# Tuning a minibinder against a TonB C-terminal domain-containing protein

## The starting interface

The target was a TonB C-terminal domain-containing protein from Chitinophagaceae, and the binder was a 92-residue miniprotein. No experiment stands behind the structures or binding outcomes described here; all are computed predictions.

Target sequence: MKTFLLSILLLGCLSQVSAQNLSVPAEFPGGENAWSHYLDTSFNRQLIISQSTKKDIERFGRTQRVQYSFGIMQDGSIGIITIEGQVSQSIRNEINRVLRTAPKWTPATVNGSPVVYRKKQVSIFTLE

Starting binder: DLSLRELNVFLDAKEIDEETGEEKERNFIFTVHFIYDEKKKKILSEKIIYVSVDGKPSSKLTKEQRKALLKYARAILKADLKVEEAERRLQQ

Predicted complex (target, then binder):
Amino acid sequence: MKTFLLSILLLGCLSQVSAQNLSVPAEFPGGENAWSHYLDTSFNRQLIISQSTKKDIERFGRTQRVQYSFGIMQDGSIGIITIEGQVSQSIRNEINRVLRTAPKWTPATVNGSPVVYRKKQVSIFTLE
Amino acid sequence: DLSLRELNVFLDAKEIDEETGEEKERNFIFTVHFIYDEKKKKILSEKIIYVSVDGKPSSKLTKEQRKALLKYARAILKADLKVEEAERRLQQ
């Protein structure tokens, strides 16, 4: 039977024990489903379309998949926003507006203490 | 001054089958949490909290795969930190 091998493995594993930190991610009020709903309903599609030029559509396409990151600060407010790649200015403006007008998040914690949380998000914008 | 940083990573990689020598393309989708010391500019902890291989959720990574994925994720974190610093300076 493999009992002796398991004992040897457990002794080896004990020699490799490392410190652990307990972390809890930040949470939007109402959780992930509420966050998804907030994003789906908060972007002003009419404004994005109205501010889009034919040159914008030719340069960026009718469907723009945008990756962006933002901080959720220790007080639950939104910090620095970074938007990856080239996106139309109308979409960049809307991402900033929607994130900065969000209700306060419950901040992340590490070992019970609030910390800044950095979240990466993808949103898809279809013009027309 | 600690932060919790979540990276969601898409990685297309090639693995070699040790028995046949065949290359196999693999798609990894994984999430890493870093605990980062903003003052010391140092990673205190790194943990893969989710992984999917070829579209299937998986909890089993080889030691070599885990090491390679974390190395790749650390490079992305470093690039993200540079972008954040540049953005901070532009907002001054």

The binder's first strand lay alongside a target strand, with Leu4 and Glu6 hydrogen-bonding backbone to backbone with the target's Val116–Arg118 stretch. From its second strand, His33 and Ile35 reached the target's loops. Its helix rested on the target's Ile80 and Thr82 and formed salt bridges with Arg118 and Lys120.

Each mutant was built from, and compared with, the best design up to that point, called the reference. Substitutions always refer to the binder.

## The paired strands and neighboring loops

The E6L mutant replaced a glutamate that packed against the target's Tyr117, hydrogen-bonded to it, and paired with the backbone of Arg118. It underperformed the reference in predicted binding. No reliable pose emerged. Leucine can pack against a ring but has no polar tip, so the lost side-chain hydrogen bond may have mattered.

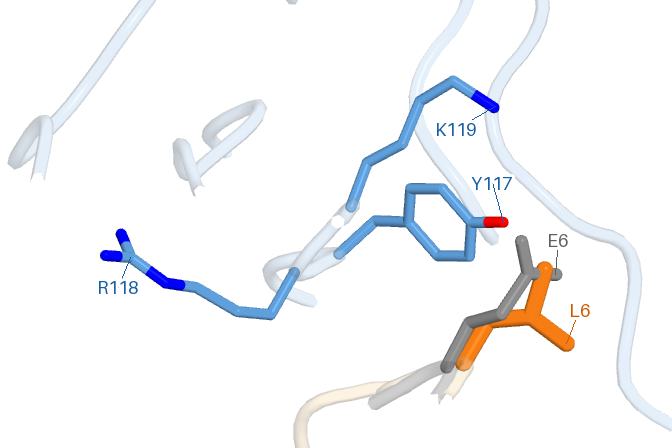
E6L laid onto the earlier pose, with the old side chain gray, the new one orange, and target residues Tyr117, Arg118 and Lys119 blue. The close-ups each come from a single predicted structure, whose polar contacts are dashed; the description keeps to bonds found in a majority of the models.

Consider R5K, at an arginine that leaned on the target's Arg118 despite their like charges. Predicted affinity was neither raised nor lowered. Lysine only grazed Arg118, and the pose shifted: binder Glu6 gained contact with the target's Lys119 and a backbone hydrogen bond with Lys120, while binder Phe10 reached Val122. The positive charge remained, perhaps explaining why these additions brought no advantage.

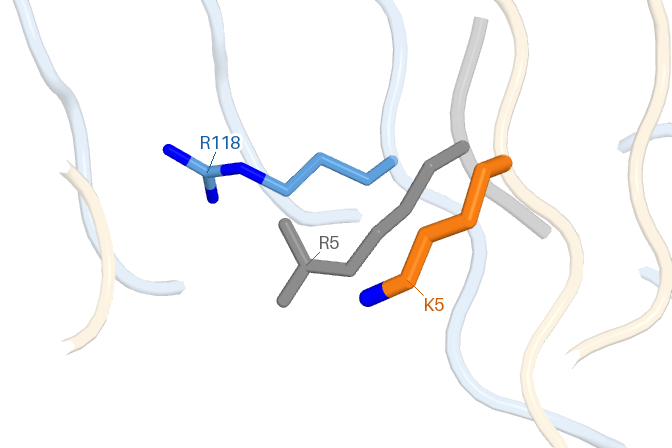
R5K beside the target's Arg118.

I35L altered a second-strand residue that sat against the target's Asn21 and Val110. It impaired predicted binding, and the complex could not be modelled with confidence. Leucine is as hydrophobic as isoleucine but branches farther from the backbone, suggesting that shape or strand preference mattered here.

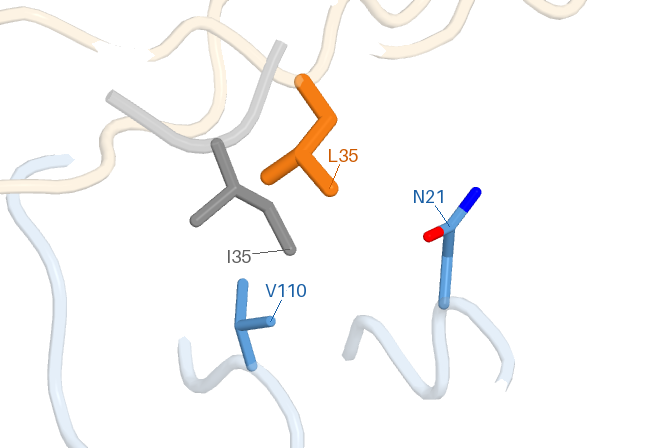
I35L with the target's Asn21 and Val110.

E6D shortened the glutamate that engaged the target's Tyr117. Computed affinity declined from the reference, and the binder's placement became uncertain. Aspartate kept the charge but presumably lacked the reach. Together with E6L, this suggested a need for both length and a polar end.

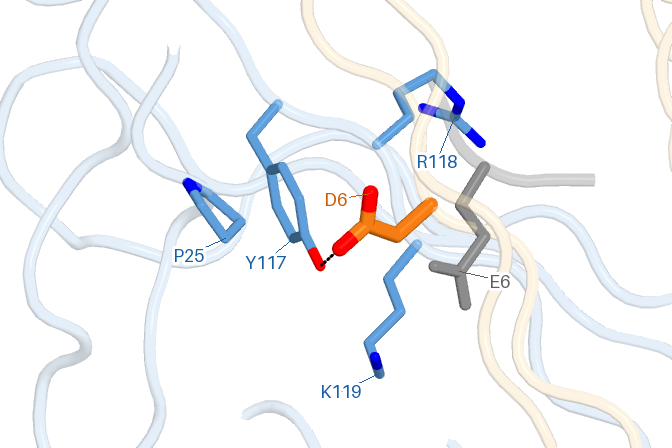
E6D with the target's Pro25, Tyr117, Arg118 and Lys119.

With R5Y, the arginine lying against the target's Arg118 became tyrosine. The binder was now predicted to bind less readily and had no dependable pose. Removing the like charge was apparently insufficient, and the large, rigid ring may have fitted poorly.

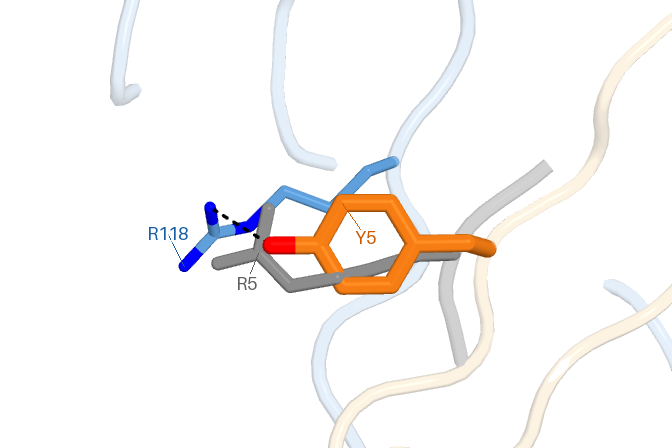
R5Y next to the target's Arg118.

S3L enlarged a first-strand serine that touched the target's Val116. It was a setback for predicted binding and left the arrangement unresolved. Although leucine might seem a natural partner for valine, this spot may have had room only for something small. The starting design remained the reference.

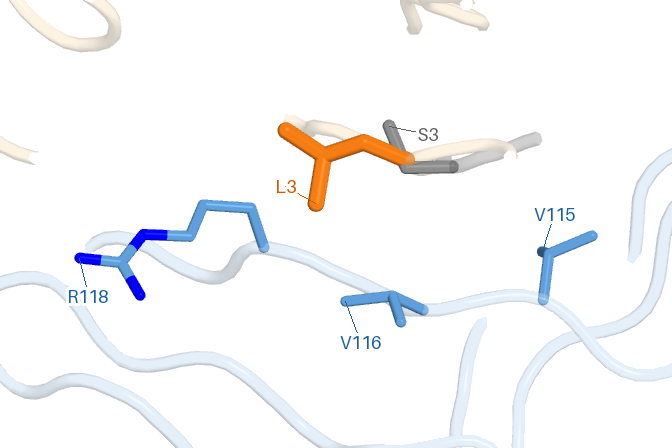
S3L laid onto the earlier pose, near the target's Val115, Val116 and Arg118.

## The binder's sheet and helix

The N27T mutant changed a second-strand residue with no steady target contact. It outperformed the reference in predicted binding. Threonine made no lasting contact either, so the interface did not explain the gain; an effect on the binder's own fold was possible. N27T was carried forward in the new reference.

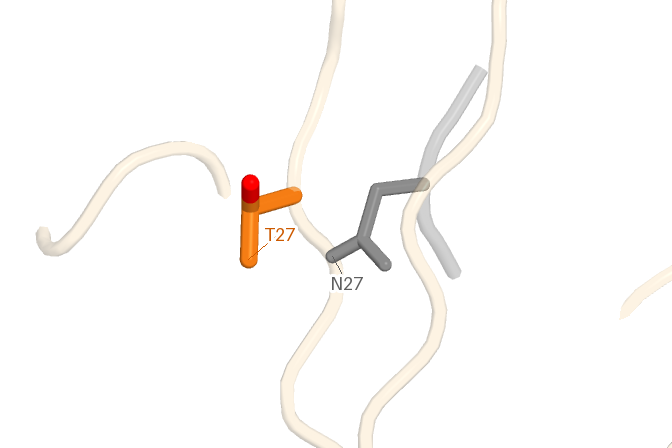
N27T, with no target residue close enough to be drawn.

E6Q, K63P and E84M came together. In this reference, Glu6 held the target's Tyr117 and formed a salt bridge with Lys119. On the binder's helix, Lys63 had no regular partner on the target, while Glu84 formed a salt bridge with Arg118. Predicted affinity was sharply lowered, with no trustworthy pose. Both acidic partners for the target's positive charges were gone, and proline can disrupt a helix, but no substitution could be singled out.

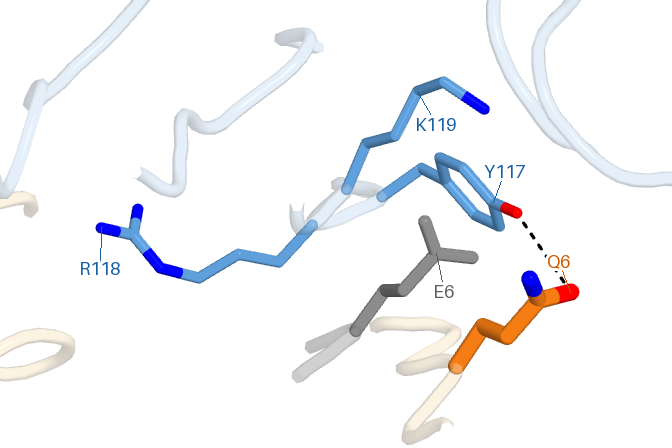
E6Q with the target's Tyr117, Arg118 and Lys119.

L4I changed the leucine that nestled against the target's Ser23 and Tyr117 while its backbone bonded to Val116 and Arg118. It weakened predicted binding, and no convincing complex formed in the model. Moving the branch nearer the backbone may have disturbed the fit, at least with the surrounding binder residues as they then stood.

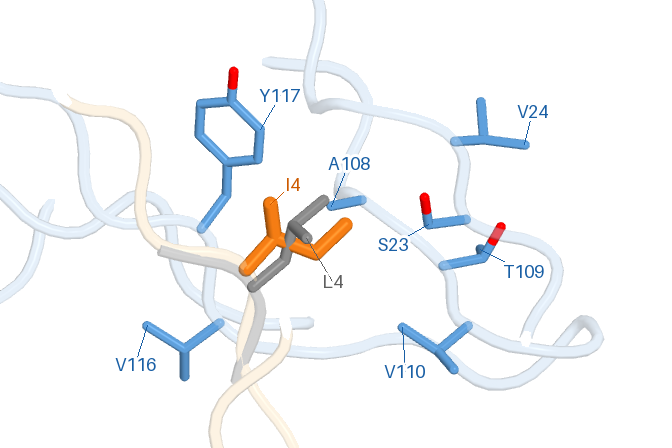
L4I among target residues including Ser23, Val110, Val116 and Tyr117.

Another mutant combined L4K, N8V and K78E. Leu4 had packed against the target's Ser23 and Tyr117, Asn8 had hydrogen-bonded to the backbone of the target's Lys120, and Lys78, on the binder's helix, had no stable contact. Computed affinity declined steeply, and the pose was indeterminate. A charged lysine in the largely nonpolar surroundings of position 4 was a plausible cause, though its effect was not isolated.

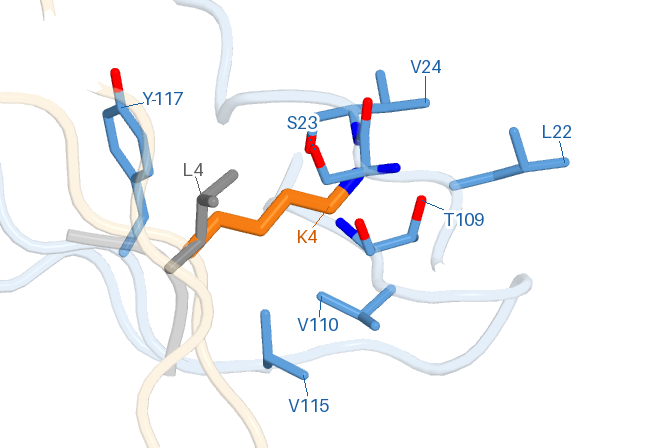
L4K laid onto the earlier pose, among target residues including Ser23, Val110, Val115 and Tyr117.

## Around the target's Arg118 and Lys120

R5H put histidine in place of the arginine that crowded the target's Arg118. The binder was now predicted to bind more readily. Histidine still packed against Arg118, and in a shifted pose the binder's Leu2 reached the target's Val110, Leu7 met Lys120, and Glu6 bonded to the Lys120 backbone. Mostly uncharged, unlike lysine, and smaller than tyrosine, histidine may have eased repulsion without excess bulk. R5H joined N27T in the reference.

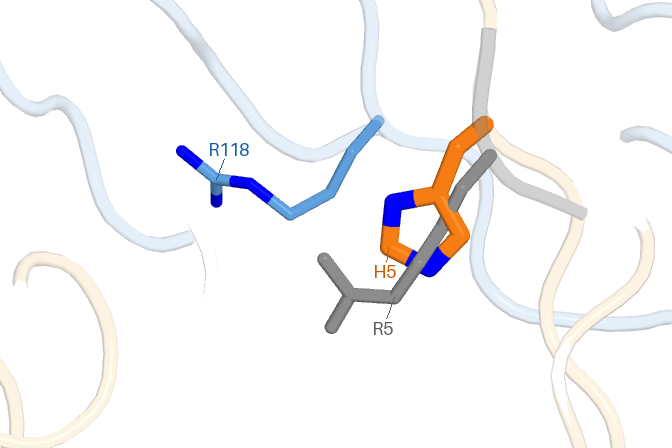
R5H beside the target's Arg118.

L7Q, I35F and E84I were introduced together. Leu7 had rested on the target's Lys120, and Ile35 on Asn21 and Val110. The binder's Glu84 had touched the target's Ile80 and formed a salt bridge with Arg118. The combination was a setback for predicted binding.

Gln7 hydrogen-bonded to Lys120, Phe35 kept only Val110, and Ile84 lay against Arg118 without a salt bridge. As the pose moved, binder His33 gained a hydrogen bond to the target's Tyr117, but Leu2 lost Val110, and Glu6 and Asn8 lost backbone pairing with Lys120. The bulky phenylalanine was a suspect, given the earlier sensitivity of position 35, but was not tested alone.

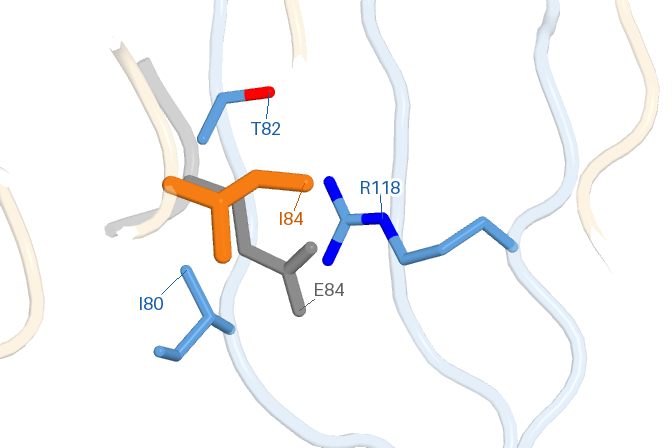
E84I with the target's Ile80, Thr82 and Arg118.

A related mutant carried L4I, L7Q and E84I. In the reference, Leu4 touched the target's Ser23, Pro25 and Tyr117, Leu7 touched Lys120, and binder Glu84 engaged Ile80 and Arg118. This mutant outperformed the reference in predicted binding, and all three substitutions were carried forward.

In the shifted pose, Ile4 packed against the target's Val110, Val115 and Tyr117 and kept its backbone bonds. Gln7 again hydrogen-bonded to Lys120, Ile84 rested on Arg118, and binder His33 bonded to Tyr117. Binder Glu6 and Asn8 gave up their hydrogen bonds to the Lys120 backbone. Since L4I had fared worse alone in an earlier reference, its more hydrophobic seating may have depended on the other changes, including His5. No single substitution could take the credit.

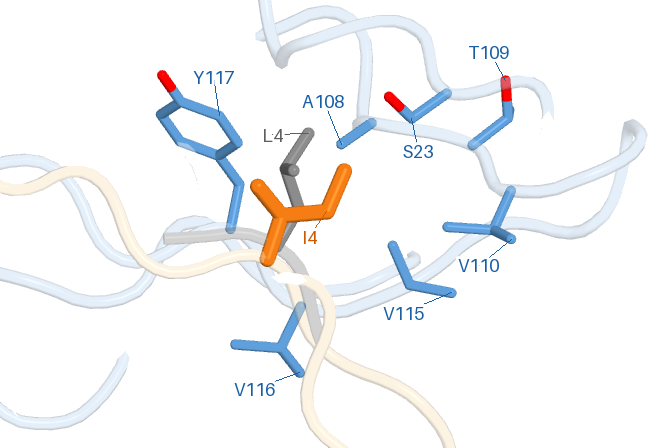
L4I among target residues including Val110, Val115, Val116 and Tyr117.

## The margins and the helix face

Consider T27D, at the threonine that had no persistent contact with the target. Predicted affinity was essentially unchanged, and aspartate likewise stayed clear. Because aspartate is a poor strand former, the result argued against strand preference as a simple explanation for the earlier N27T gain. Thr27 was retained.

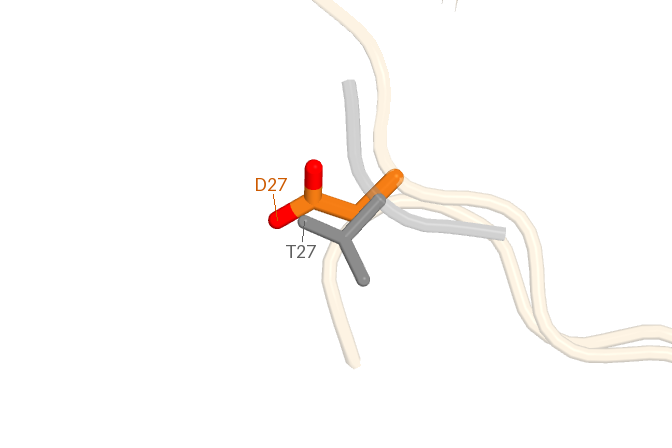
T27D, with no target residue near enough to appear.

N8I replaced a first-strand asparagine that by now only brushed the target's Lys120. It did not move predicted binding. Isoleucine packed against Lys120 and binder Phe10 reached the target's Arg65, while binder Glu87 lost Thr82. These changes may have offset one another, and the reference stood.

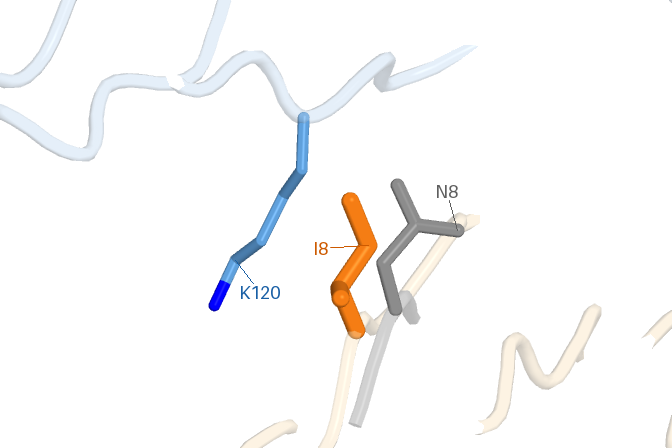
N8I next to the target's Lys120.

E87P altered a helix residue that lay across the target's Ile80 and Thr82. Computed affinity fell far below that of the reference. Proline made no steady contact, and the pose shifted, with binder Val83 leaving Thr82 and Arg88 leaving Ile80. Binder Asn8 regained a hydrogen bond to the target's Lys120 backbone, evidently too little to compensate. Proline lacks the backbone NH needed for helical hydrogen bonding, so it probably distorted this contact face.

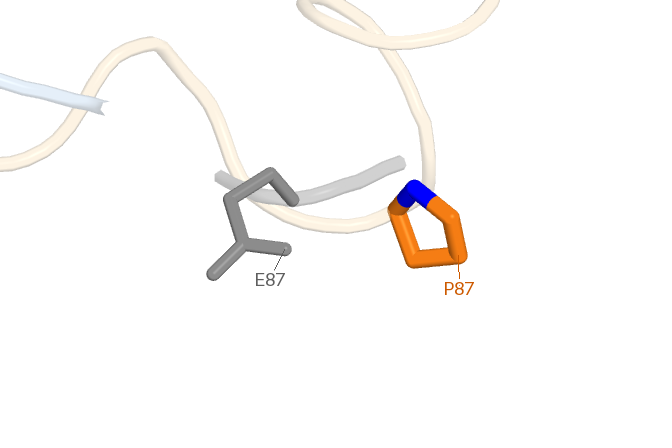
E87P with the old binder laid onto the new pose and no target residue close enough to be drawn.

N8V placed valine at the asparagine that skimmed the target's Lys120. The binder was predicted to bind about as before. Like isoleucine, valine packed against the lysine, suggesting that a hydrophobic contact here was tolerated but added little. Asn8 stayed.

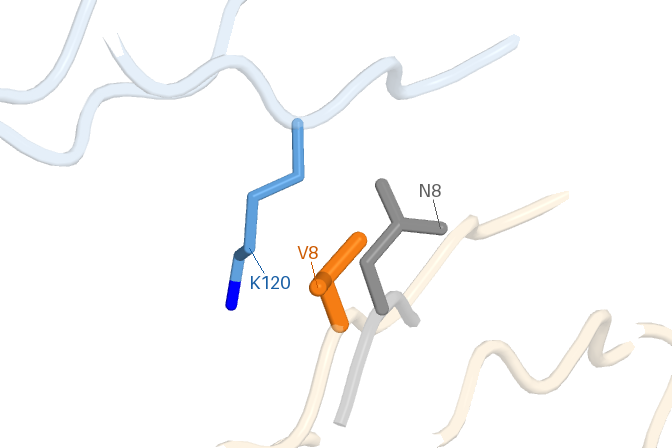
N8V next to the target's Lys120.

D1L replaced the binder's N-terminal aspartate, a loop residue in faint contact with the target's Gln74. It was a setback for predicted binding. Leucine found no stable partner. Binder Glu6 and Asn8 recovered hydrogen bonds to the target's Lys120 backbone, but Gln7 lost its bond to Lys120, Ile35 lost Val110, and Glu87 lost Thr82. Those losses may have outweighed the gains, though the contacts did not reveal how a terminal substitution caused them.

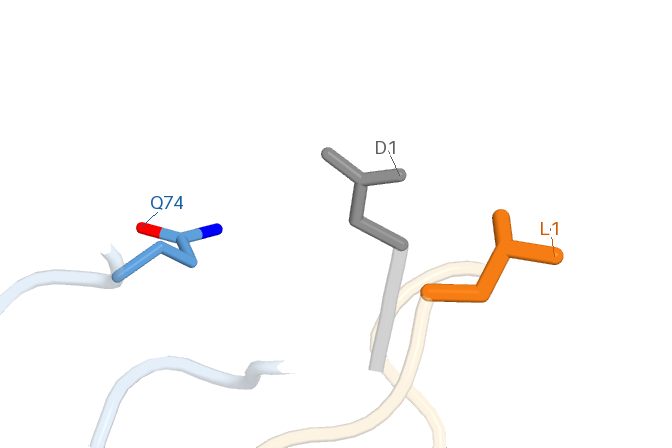
D1L near the target's Gln74.

## The resulting interface

The best design carried L4I, R5H, L7Q, N27T and E84I. Its predicted binding was far better than that of the starting design, and its interface was modelled with confidence.

Final binder: DLSIHEQNVFLDAKEIDEETGEEKERTFIFTVHFIYDEKKKKILSEKIIYVSVDGKPSSKLTKEQRKALLKYARAILKADLKVIEAERRLQQ

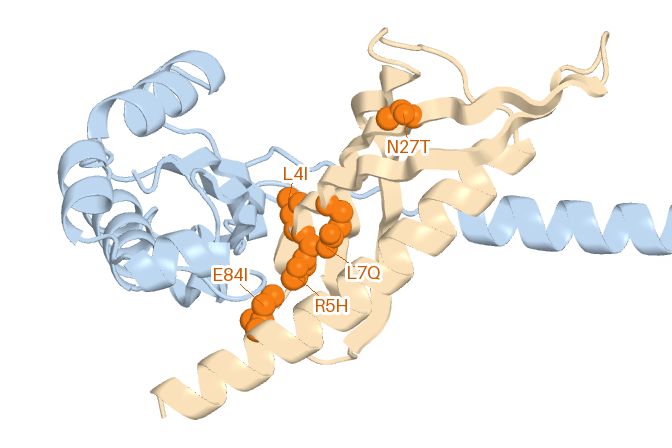
The final complex, with the target pale blue, the binder pale orange, and side chains that differ from the start shown as orange spheres.

## What the target asked of a binder

The predictions favored a binder strand paired with the target's Val116–Arg118 backbone through positions 4 and 6. Position 4 suited a branched hydrophobic residue, with isoleucine against Val110, Val115 and Tyr117 preferred only alongside other changes. Position 6 called for glutamate, long and charged enough to engage Tyr117 and Lys119. A small serine suited position 3, and a compact, mostly neutral histidine suited position 5 beside Arg118. Extra backbone bonds to Lys120 did not reliably improve predicted binding.

Around that strand, the favored design placed Leu2 and Ile35 on the target's Val110, and His33 against Pro25 and Tyr117. Its helix covered the target's Ile80 and Thr82 with Val83, Glu87 and Arg88, while Asp80 formed a salt bridge with Lys120. Polar Gln7 at Lys120 and hydrophobic Ile84 against Arg118 were supported as part of a combination. Position 8 was permissive, and position 27 did better with threonine or aspartate than with asparagine, for reasons the contacts left open.

The predictions weighed against leucine at binder positions 1, 3 and 35, tyrosine at 5, and a shorter or nonpolar side chain at 6. Among single substitutions, they most strongly disfavored proline in the helix face that met the target.